# Side-chain fit in a minibinder for nucleoid-associated protein U27_04817

The starting design was a 64-residue, three-helix minibinder set against nucleoid-associated protein U27_04817 from Candidatus Moduliflexota. All structures and binding effects described here were predicted by computation, and none is an experimental finding.

Target sequence, possibly one domain of the protein: MLKGLGGLGNLANMGNLMKQVQEVQAKLADIEEELAHQVVKGTAGGEMVTVEANGKQEILTVTIDPELLTPEELDMLQDMIVAATNQALEASRDLRVQRMSQLTGGLKIPGLI

Starting binder sequence: MSEEEFQRKVRRLVEIVRRGKTAEEMAEKGLEVIEEAADDPEAAEKLNNVLGIAMAKKLFAMNN

Predicted structure:
């Protein structure tokens, strides 16, 4: 269907699209590098447990108030770690979504962003 | 074009990229969908951006 491409020619349209794809890939690489170095945190128990993650959903540190390090507090400690970790991962995801939205100009692309 | 029609074409482009095995296949099939919107240049431009971003993200993921 070479004639159906509005006078631009199939090879010119393909070339322009592939150039755009390469430029977006470079921007994606930059975004990934930035996200790797951005830190978010989640907390539980008023910061008795703090979890830090980067923008790529990698856990960096876990900080625990020593008063939680007793057998009597084990169940609470585990619950707080789960809560703080989930909060950190949510913040990481939100950061990535916001950075990707800047790339798409706010366009919502189902299933890919 | 209507918002419903636009969203259907977006979903078709996303599916073309998801199923595509090569960038050439994605581009060829995706450009056919965009040509269907030739009478609405603003919609066609947005669809072209959708295709380019979707392809870039898929091809970036394949390299990582």
């Amino acid at each position: 269907m070479l004639k159906g491409l509005g006078g631009l020619g199939n090879l010119a349209n393909m070339g322009n699209l592939m150039k755009q794809v390469q430029e977006v890939q470079a921007k994606l690489a930059d975004i990934e590098e930035e996200l790797a170095h951005q830190v978010v945190k989640g907390t539980a128990g008023g910061e008795m447990v703090t979890v830090e993650a980067n923008g790529k959903q990698e856990i960096l540190t876990v900080t625990i108030d020593p008063e939680l390090l007793t057998p009597e507090e084990l169940d609470m400690l585990q619950d707080m770690i789960v809560a703080a970790t989930n909060q950190a991962l949510e913040a990481s995801r939100d950061l990535r979504v916001q950075r990707m939205s800047q790339l798409t100009g706010g366009l919502k692309i189902p299933g890919l962003i | 074009m209507s918002e419903e029609e636009f969203q259907r074409k977006v979903r078709r482009l996303v599916e073309i990229v998801r199923r595509g095995k090569t960038a050439e296949e994605m581009a060829e099939k995706g450009l056919e969908v965009i040509e269907e919107a030739a009478d609405d240049p603003e919609a066609a431009e947005k669809l072209n951006n959708v295709l380019g971003i979707a392809m870039a993200k898929k091809l970036f993921a394949m390299n990582n």

Binder helix 2 laid A23, A27, E28 and L31 against a helical patch formed by target N13, M14, L17 and M18, while binder E35 reached target L5. Helix 3 followed the same helical stretch: binder N48 hydrogen-bonded to target Q20, and binder L51, M55, A56 and F60 covered target residues from L17 to E32. Binder V50, I53 and K57 faced the target's C-terminal segment, meeting T104 and the loop residues I109 and L112.

Each mutant was made from the best design so far, called the reference, and compared with it. All substitutions were in the binder.

## The face along the target's helical stretch

The G52A mutant was predicted to bind more tightly than the starting design. Like the glycine, the alanine in helix 3 only grazed target L17, Q20 and V21, and binder F60 lost its contact with target L28. With no added packing to explain the gain, a plausible cause is that alanine stabilizes a helix better than glycine does. This mutant became the reference.

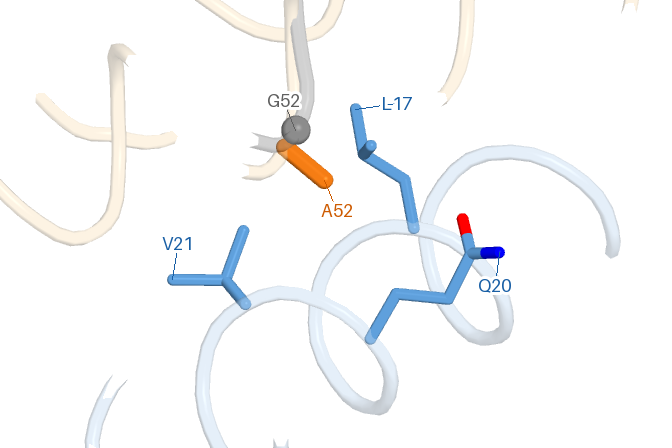
G52A beside target L17, Q20 and V21, with the old residue in gray, the new one in orange and the target's residues in blue. Dashes in these pictures mark polar contacts in a single prediction; the description keeps to bonds found in a majority of the models.

Combining E28Q, L31M, E35L and L59Q gave a mutant predicted to bind more weakly. Binder Q28 still lay on target M14, and M31 on target N13 and L17. Binder L35 gained a hold on target L8, Q59 settled against target Q25, and F60 recovered target L28. These contacts did not explain the decline, and the reference was kept.

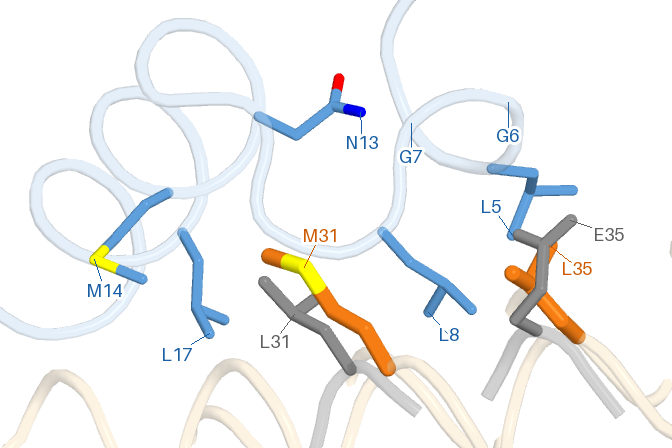
L31M and E35L with target L5, G6, G7, L8, N13, M14 and L17.

## The rim of the interface

N63H left predicted binding about the same. At this position near the end of helix 3, neither asparagine nor histidine made lasting contact with the target, so the exchange had little to act on. It was not carried forward.

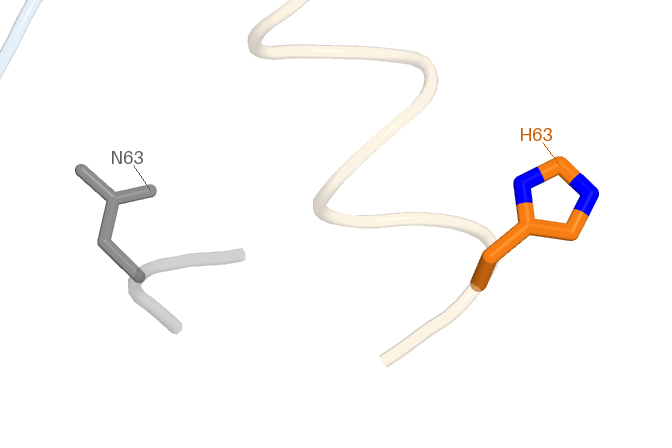
N63H, with the old binder laid onto the new pose and no target residue close enough to draw.

The V14Y mutant was predicted to bind more weakly and was set aside. In binder helix 1, the valine had brushed target I109 and P110, whereas the tyrosine rested firmly on P110. Aromatic rings often stack well on proline, but here the cost of accommodating a much larger side chain may have outweighed that benefit.

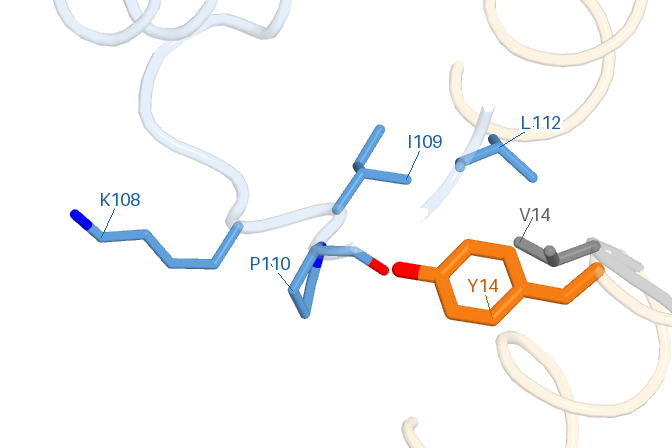
V14Y beside target K108, I109, P110 and L112.

With M62N, predicted binding was essentially unchanged. Neither side chain engaged the target consistently, which probably explains why a nonpolar residue late in helix 3 could give way to a polar one. The reference still carried G52A alone.

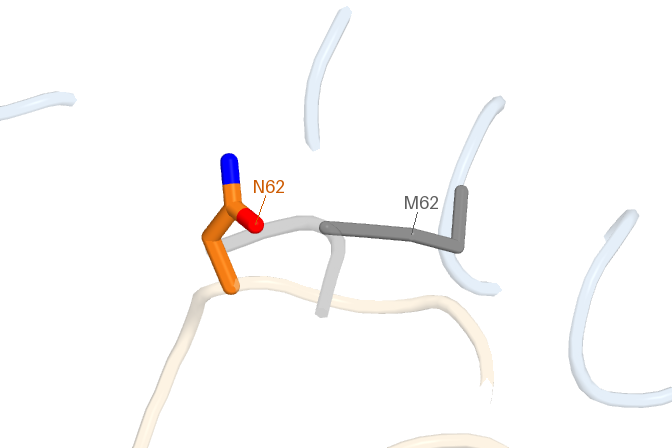
M62N, with the old binder laid onto the new pose and no target residue within drawing range.

## The middle of helix 3 and its surroundings

A mutant carrying A23G, A52H, K57V and N63R was predicted to bind about as tightly as the reference. Binder G23 loosened its contact with target M18, while H52 leaned on target Q20, V57 met target L112 and I113, and R63 skimmed target Q25. Neighboring contacts were redistributed: binder V50 moved from target I109 to L107, A54 picked up I109, and I53 let go of target V24 and L112. Gains and losses may have canceled, and none of the substitutions was retained.

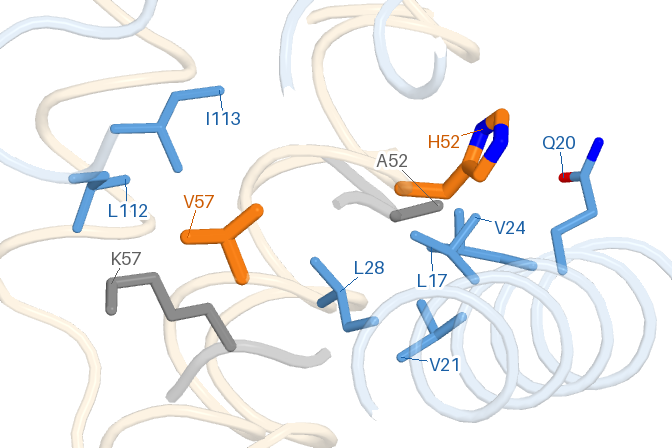
K57V and A52H with target L17, Q20, V21, V24, L28, L112 and I113.

Together, A27D, E35R, A52L and F60G were predicted to make the binder bind more weakly. Its pose shifted, with D27 lying on target L17 instead of M14, L52 pressing on target Q20, and R35 finding no regular partner. Binder G60, like the phenylalanine before it, was only in light contact with target Q25. Despite a new backbone hydrogen bond from binder A56 to target Q25, the bond from binder N48 to target Q20 was lost. Placing a charge against the nonpolar patch may have contributed, though it was not tested alone. The reference stayed.

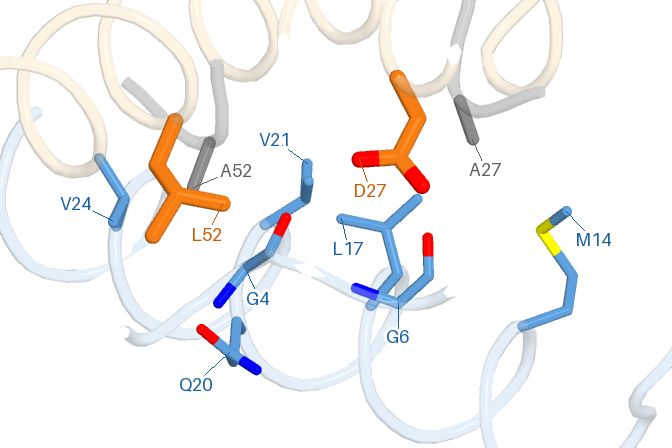
A52L and A27D with target G4, G6, M14, L17, Q20, V21 and V24.

The A56P mutant was predicted to bind far more weakly and was discarded. The proline sat against target V21, V24 and Q25 just as the alanine had, so the cause probably lay in the backbone. Proline lacks the amide hydrogen needed for a helical hydrogen bond and could distort helix 3 where it runs close to the target.

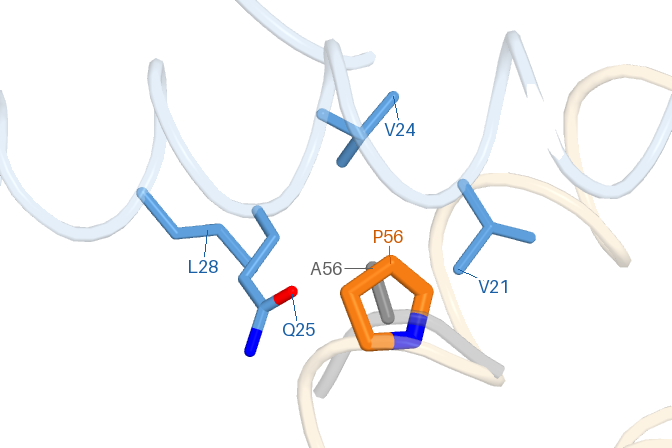
A56P facing target V21, V24, Q25 and L28.

For the combination of V10F, L31Y, I53T and A56K, the prediction was also much weaker binding. No reliable arrangement of the complex emerged, so the new contacts could not be read. In the reference, binder V10 had lain at the edge of target K108 and P110, L31 on target N13 and L17, I53 among target V24, T104, I109 and L112, and A56 against target V21, V24 and Q25. Crowding or lost nonpolar packing could have been responsible. The mutant was dropped.

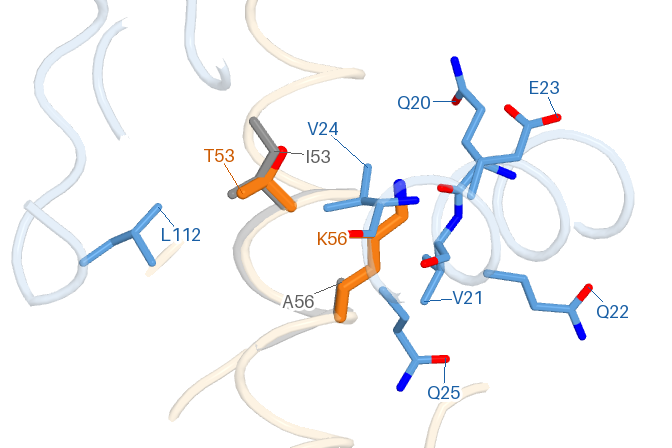
I53T and A56K, laid onto the earlier design's pose, with target Q20, V21, Q22, E23, V24, Q25 and L112.

V14R, I53L, A56F and N63H yielded a mutant predicted to bind far more weakly, and it too was dropped. Again the binder could not be placed with confidence. N63H had been neutral alone, which pointed toward the other substitutions. Like the preceding mutant, this one altered binder I53 and put a large side chain at position 56, hard against the target helix, but those effects could not be separated.

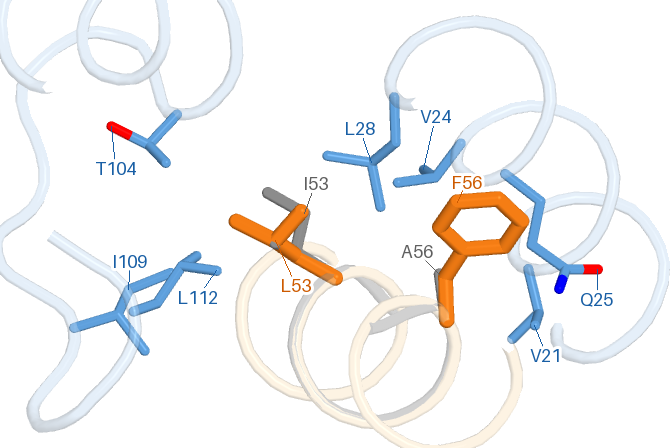
A56F and I53L, laid onto the earlier design's pose, with target V21, V24, Q25, L28, T104, I109 and L112.

A56G produced a mutant predicted to bind more tightly. The glycine made only glancing contact with target V21, V24, Q25 and L28. Binder F60 regained its packing against target L28, while binder I53 lost target V24 and M55 lost target L17. Glycine usually costs helix stability, so the gain suggests that even a methyl group hindered the seating of the two helices here. The new reference carried G52A and A56G.

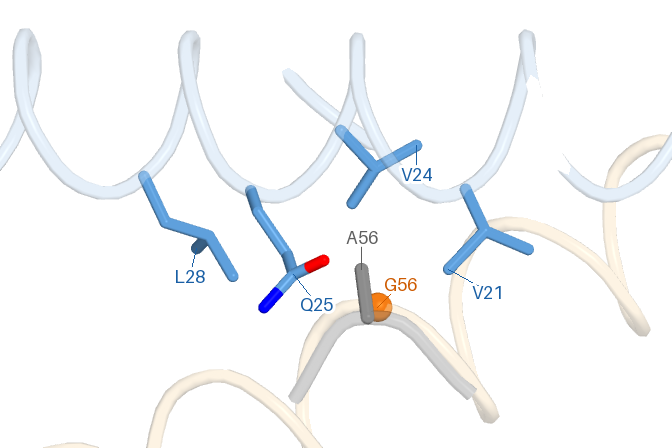
A56G facing target V21, V24, Q25 and L28.

The mutant with A23V, A38R, G56S and L59A was predicted to bind much more weakly. Binder V23 kept target M18, loop residue R38 remained clear of the target, and A59 retained only a faint contact with target Q25. Binder S56 hydrogen-bonded to the backbone of target V21 and lay against V24 and Q25. The contacts of binder I53 and M55 that had vanished with A56G returned. The result was consistent with a shortage of room at position 56, although the serine was not isolated. The reference was unchanged.

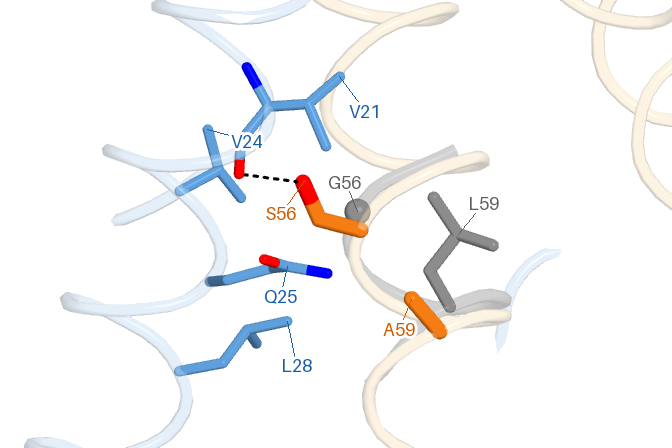
G56S and L59A with target V21, V24, Q25 and L28.

## Between the target's helical stretch and C-terminal segment

Introducing E24Y, A27F, A38F and V50Y gave a mutant predicted to bind far more weakly. Binder Y24 lay on target M14, and F27 spread from M14 across L17, M18 and V21, while F38 stayed out of the interface. Binder Y50 extended from target I109 to L107 and K108, hydrogen-bonding to the K108 backbone. However, binder A23 and M55 both lost target M18. The rings may have displaced well-fitted packing in making their own contacts, and they were not kept.

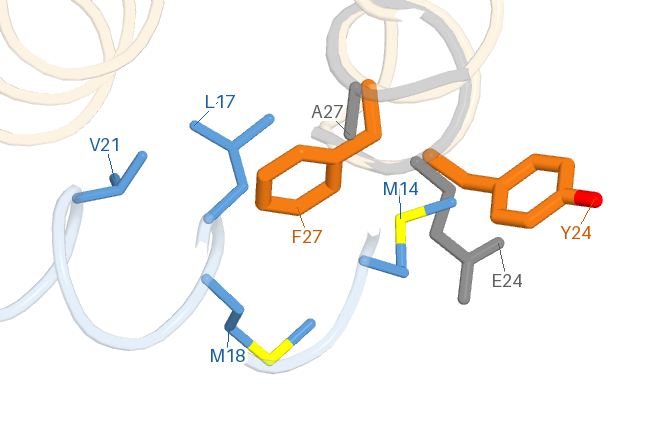
A27F and E24Y with target M14, L17, M18 and V21.

With N48Q, N49W, A54L and F60Y, all in helix 3, the binder was predicted to bind more tightly. Binder Q48 preserved the hydrogen bond to target Q20. Where N49 had only brushed that residue, W49 lay across target Q20, V24 and K27 and hydrogen-bonded to the backbone of target L103. Binder L54 reached target I109, and Y60 kept target L28, A29 and E32 while giving up Q25. Binder A52 also closed on target V21, though A23 lost target M18.

Tryptophan offers both a broad nonpolar face and a ring NH donor, which plausibly suited it to bridging the two parts of the target. No substitution could be credited alone, and all four entered the reference.

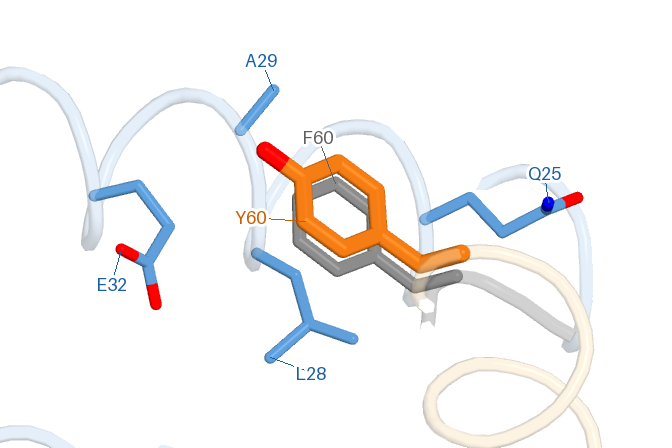
F60Y beside target Q25, L28, A29 and E32.

The A52M mutant was predicted to bind much more weakly. The methionine added target L17 to the alanine's contacts with Q20 and V21, but binder W49 lost its hold on target Q20. The longer side chain may have competed with the tryptophan for space, a conflict that histidine and leucine had not faced when tried beside N49. Alanine was retained.

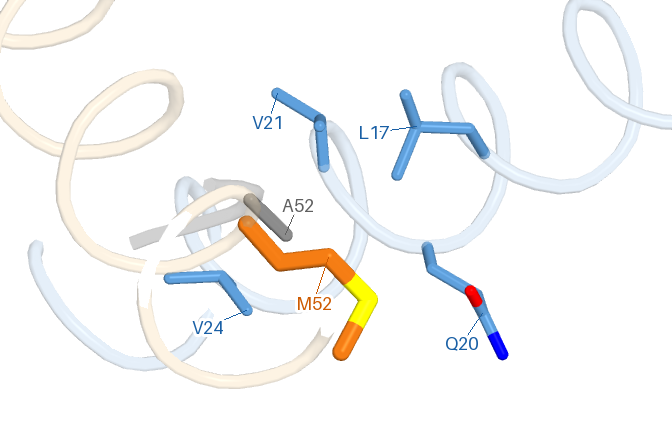
A52M against target L17, Q20, V21 and V24.

After I53F, the binder was predicted to bind more weakly. The phenylalanine kept target L103, T104 and I109 but exchanged L112 for M100. Binder W49 gained target T104 while losing Q20 and V24, and binder K46 lost target L107. The rigid ring apparently rearranged a cluster that the branched isoleucine had fitted better, so I53 stayed.

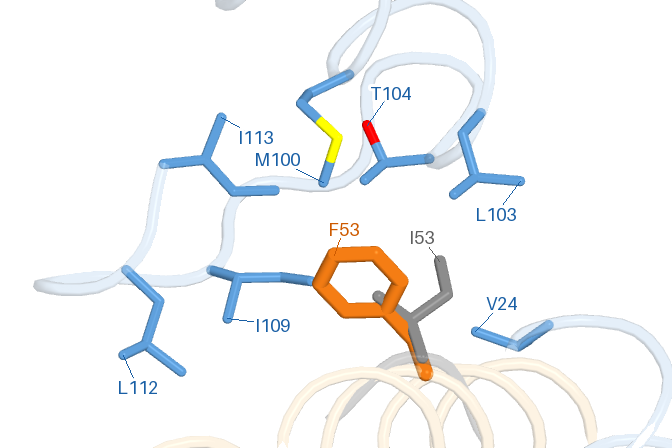
I53F among target V24, M100, L103, T104, I109, L112 and I113.

## Helix 2 and the helix 3 contacts

E28T made no appreciable difference to predicted binding. Both glutamate and threonine only skirted target M14, suggesting that little depended on charge at this helix 2 position. Binder Q48 gained a contact with target L17, but the substitution was not adopted.

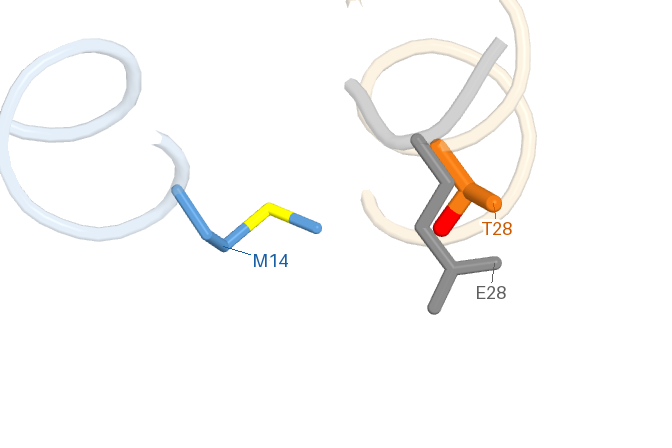
E28T beside target M14.

A mutant combining Q48H, I53Q, M55L and Y60K was predicted to bind far more weakly. Binder H48 kept a hydrogen bond to target Q20 and added N16 and L17, while L55 traded target M18 for L17. Binder Q53 gained target V24 but lost L103 and I109. Binder K60 formed a salt bridge with target E32 in place of the tyrosine's packing, and W49 lost its hydrogen bond to target L103. Polar contacts were probably a poor exchange for nonpolar burial, although no single substitution could be blamed. The reference was kept.

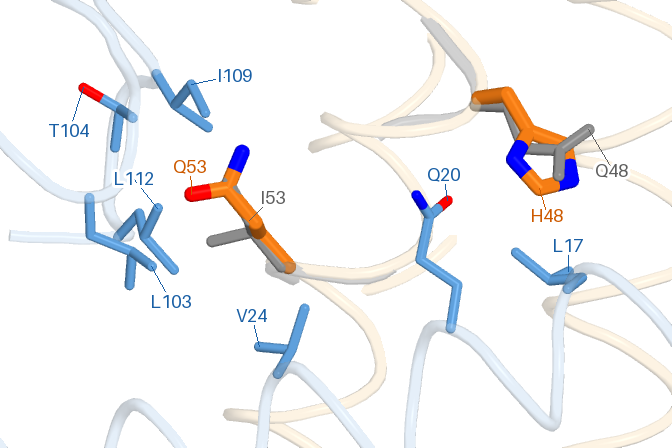
I53Q and Q48H with target L17, Q20, V24, L103, T104, I109 and L112.

The A44G mutant was predicted to bind about as tightly as the reference. The alanine, early in helix 3, had made a marginal contact with target L2, and the glycine made no persistent one. That contact seemed to contribute little, and the substitution was not carried forward.

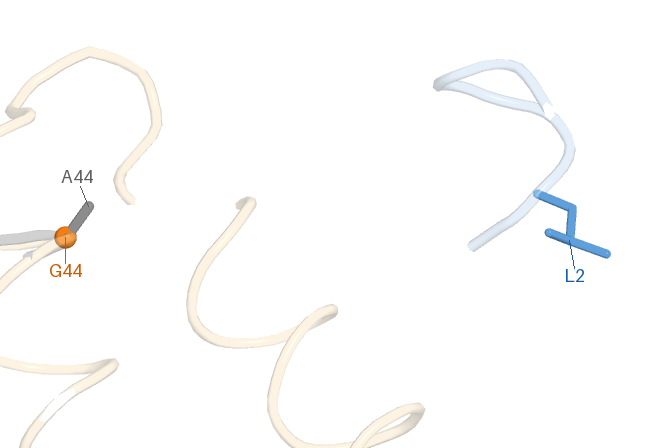
A44G near target L2.

## What the target wants from a binder

The best design carried N48Q, N49W, G52A, A54L, A56G and F60Y. It was predicted to bind far more tightly than the starting design, and its interface was modelled with confidence.

Final binder sequence: MSEEEFQRKVRRLVEIVRRGKTAEEMAEKGLEVIEEAADDPEAAEKLQWVLAILMGKKLYAMNN

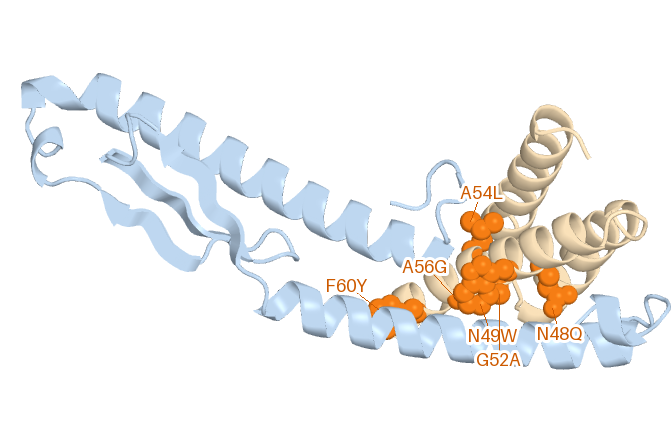
The whole final complex, with the target in pale blue, the binder in pale orange and the side chains that differ from the start as orange spheres.

The predictions favored a largely nonpolar helix 3 that engaged both the target's helical stretch and its C-terminal segment. The clearest preferences, each tested by single substitutions, were for alanine at binder position 52, facing target Q20 and V21, glycine at 56, close to target V21, V24 and Q25, and isoleucine over phenylalanine at 53, among target L103, T104, I109 and L112.

Other features were favored as a group: an amide at binder position 48 to hydrogen-bond with target Q20, tryptophan at 49 to span the two target segments, leucine at 54 against target I109, and an aromatic ring at 60 over target L28, A29 and E32. Around them, binder A27, L31, L51 and M55 covered the patch from target N13 to V21, while binder F6, Q7, K46, V50 and K57 held the target's loop through packing and hydrogen bonds to its backbone. Binder positions 28, 44, 62 and 63 tolerated the single changes tried.

The predictions argued against proline at binder position 56, methionine at 52 beside W49, and tyrosine at 14. With less certainty, they also disfavored side chains larger than alanine at 56, charge or bulk at 27, and polar replacements at 53 and 60. Extra contacts often accompanied weaker predicted binding, so the side chains to prefer were those that filled the available space while leaving their neighbors well seated.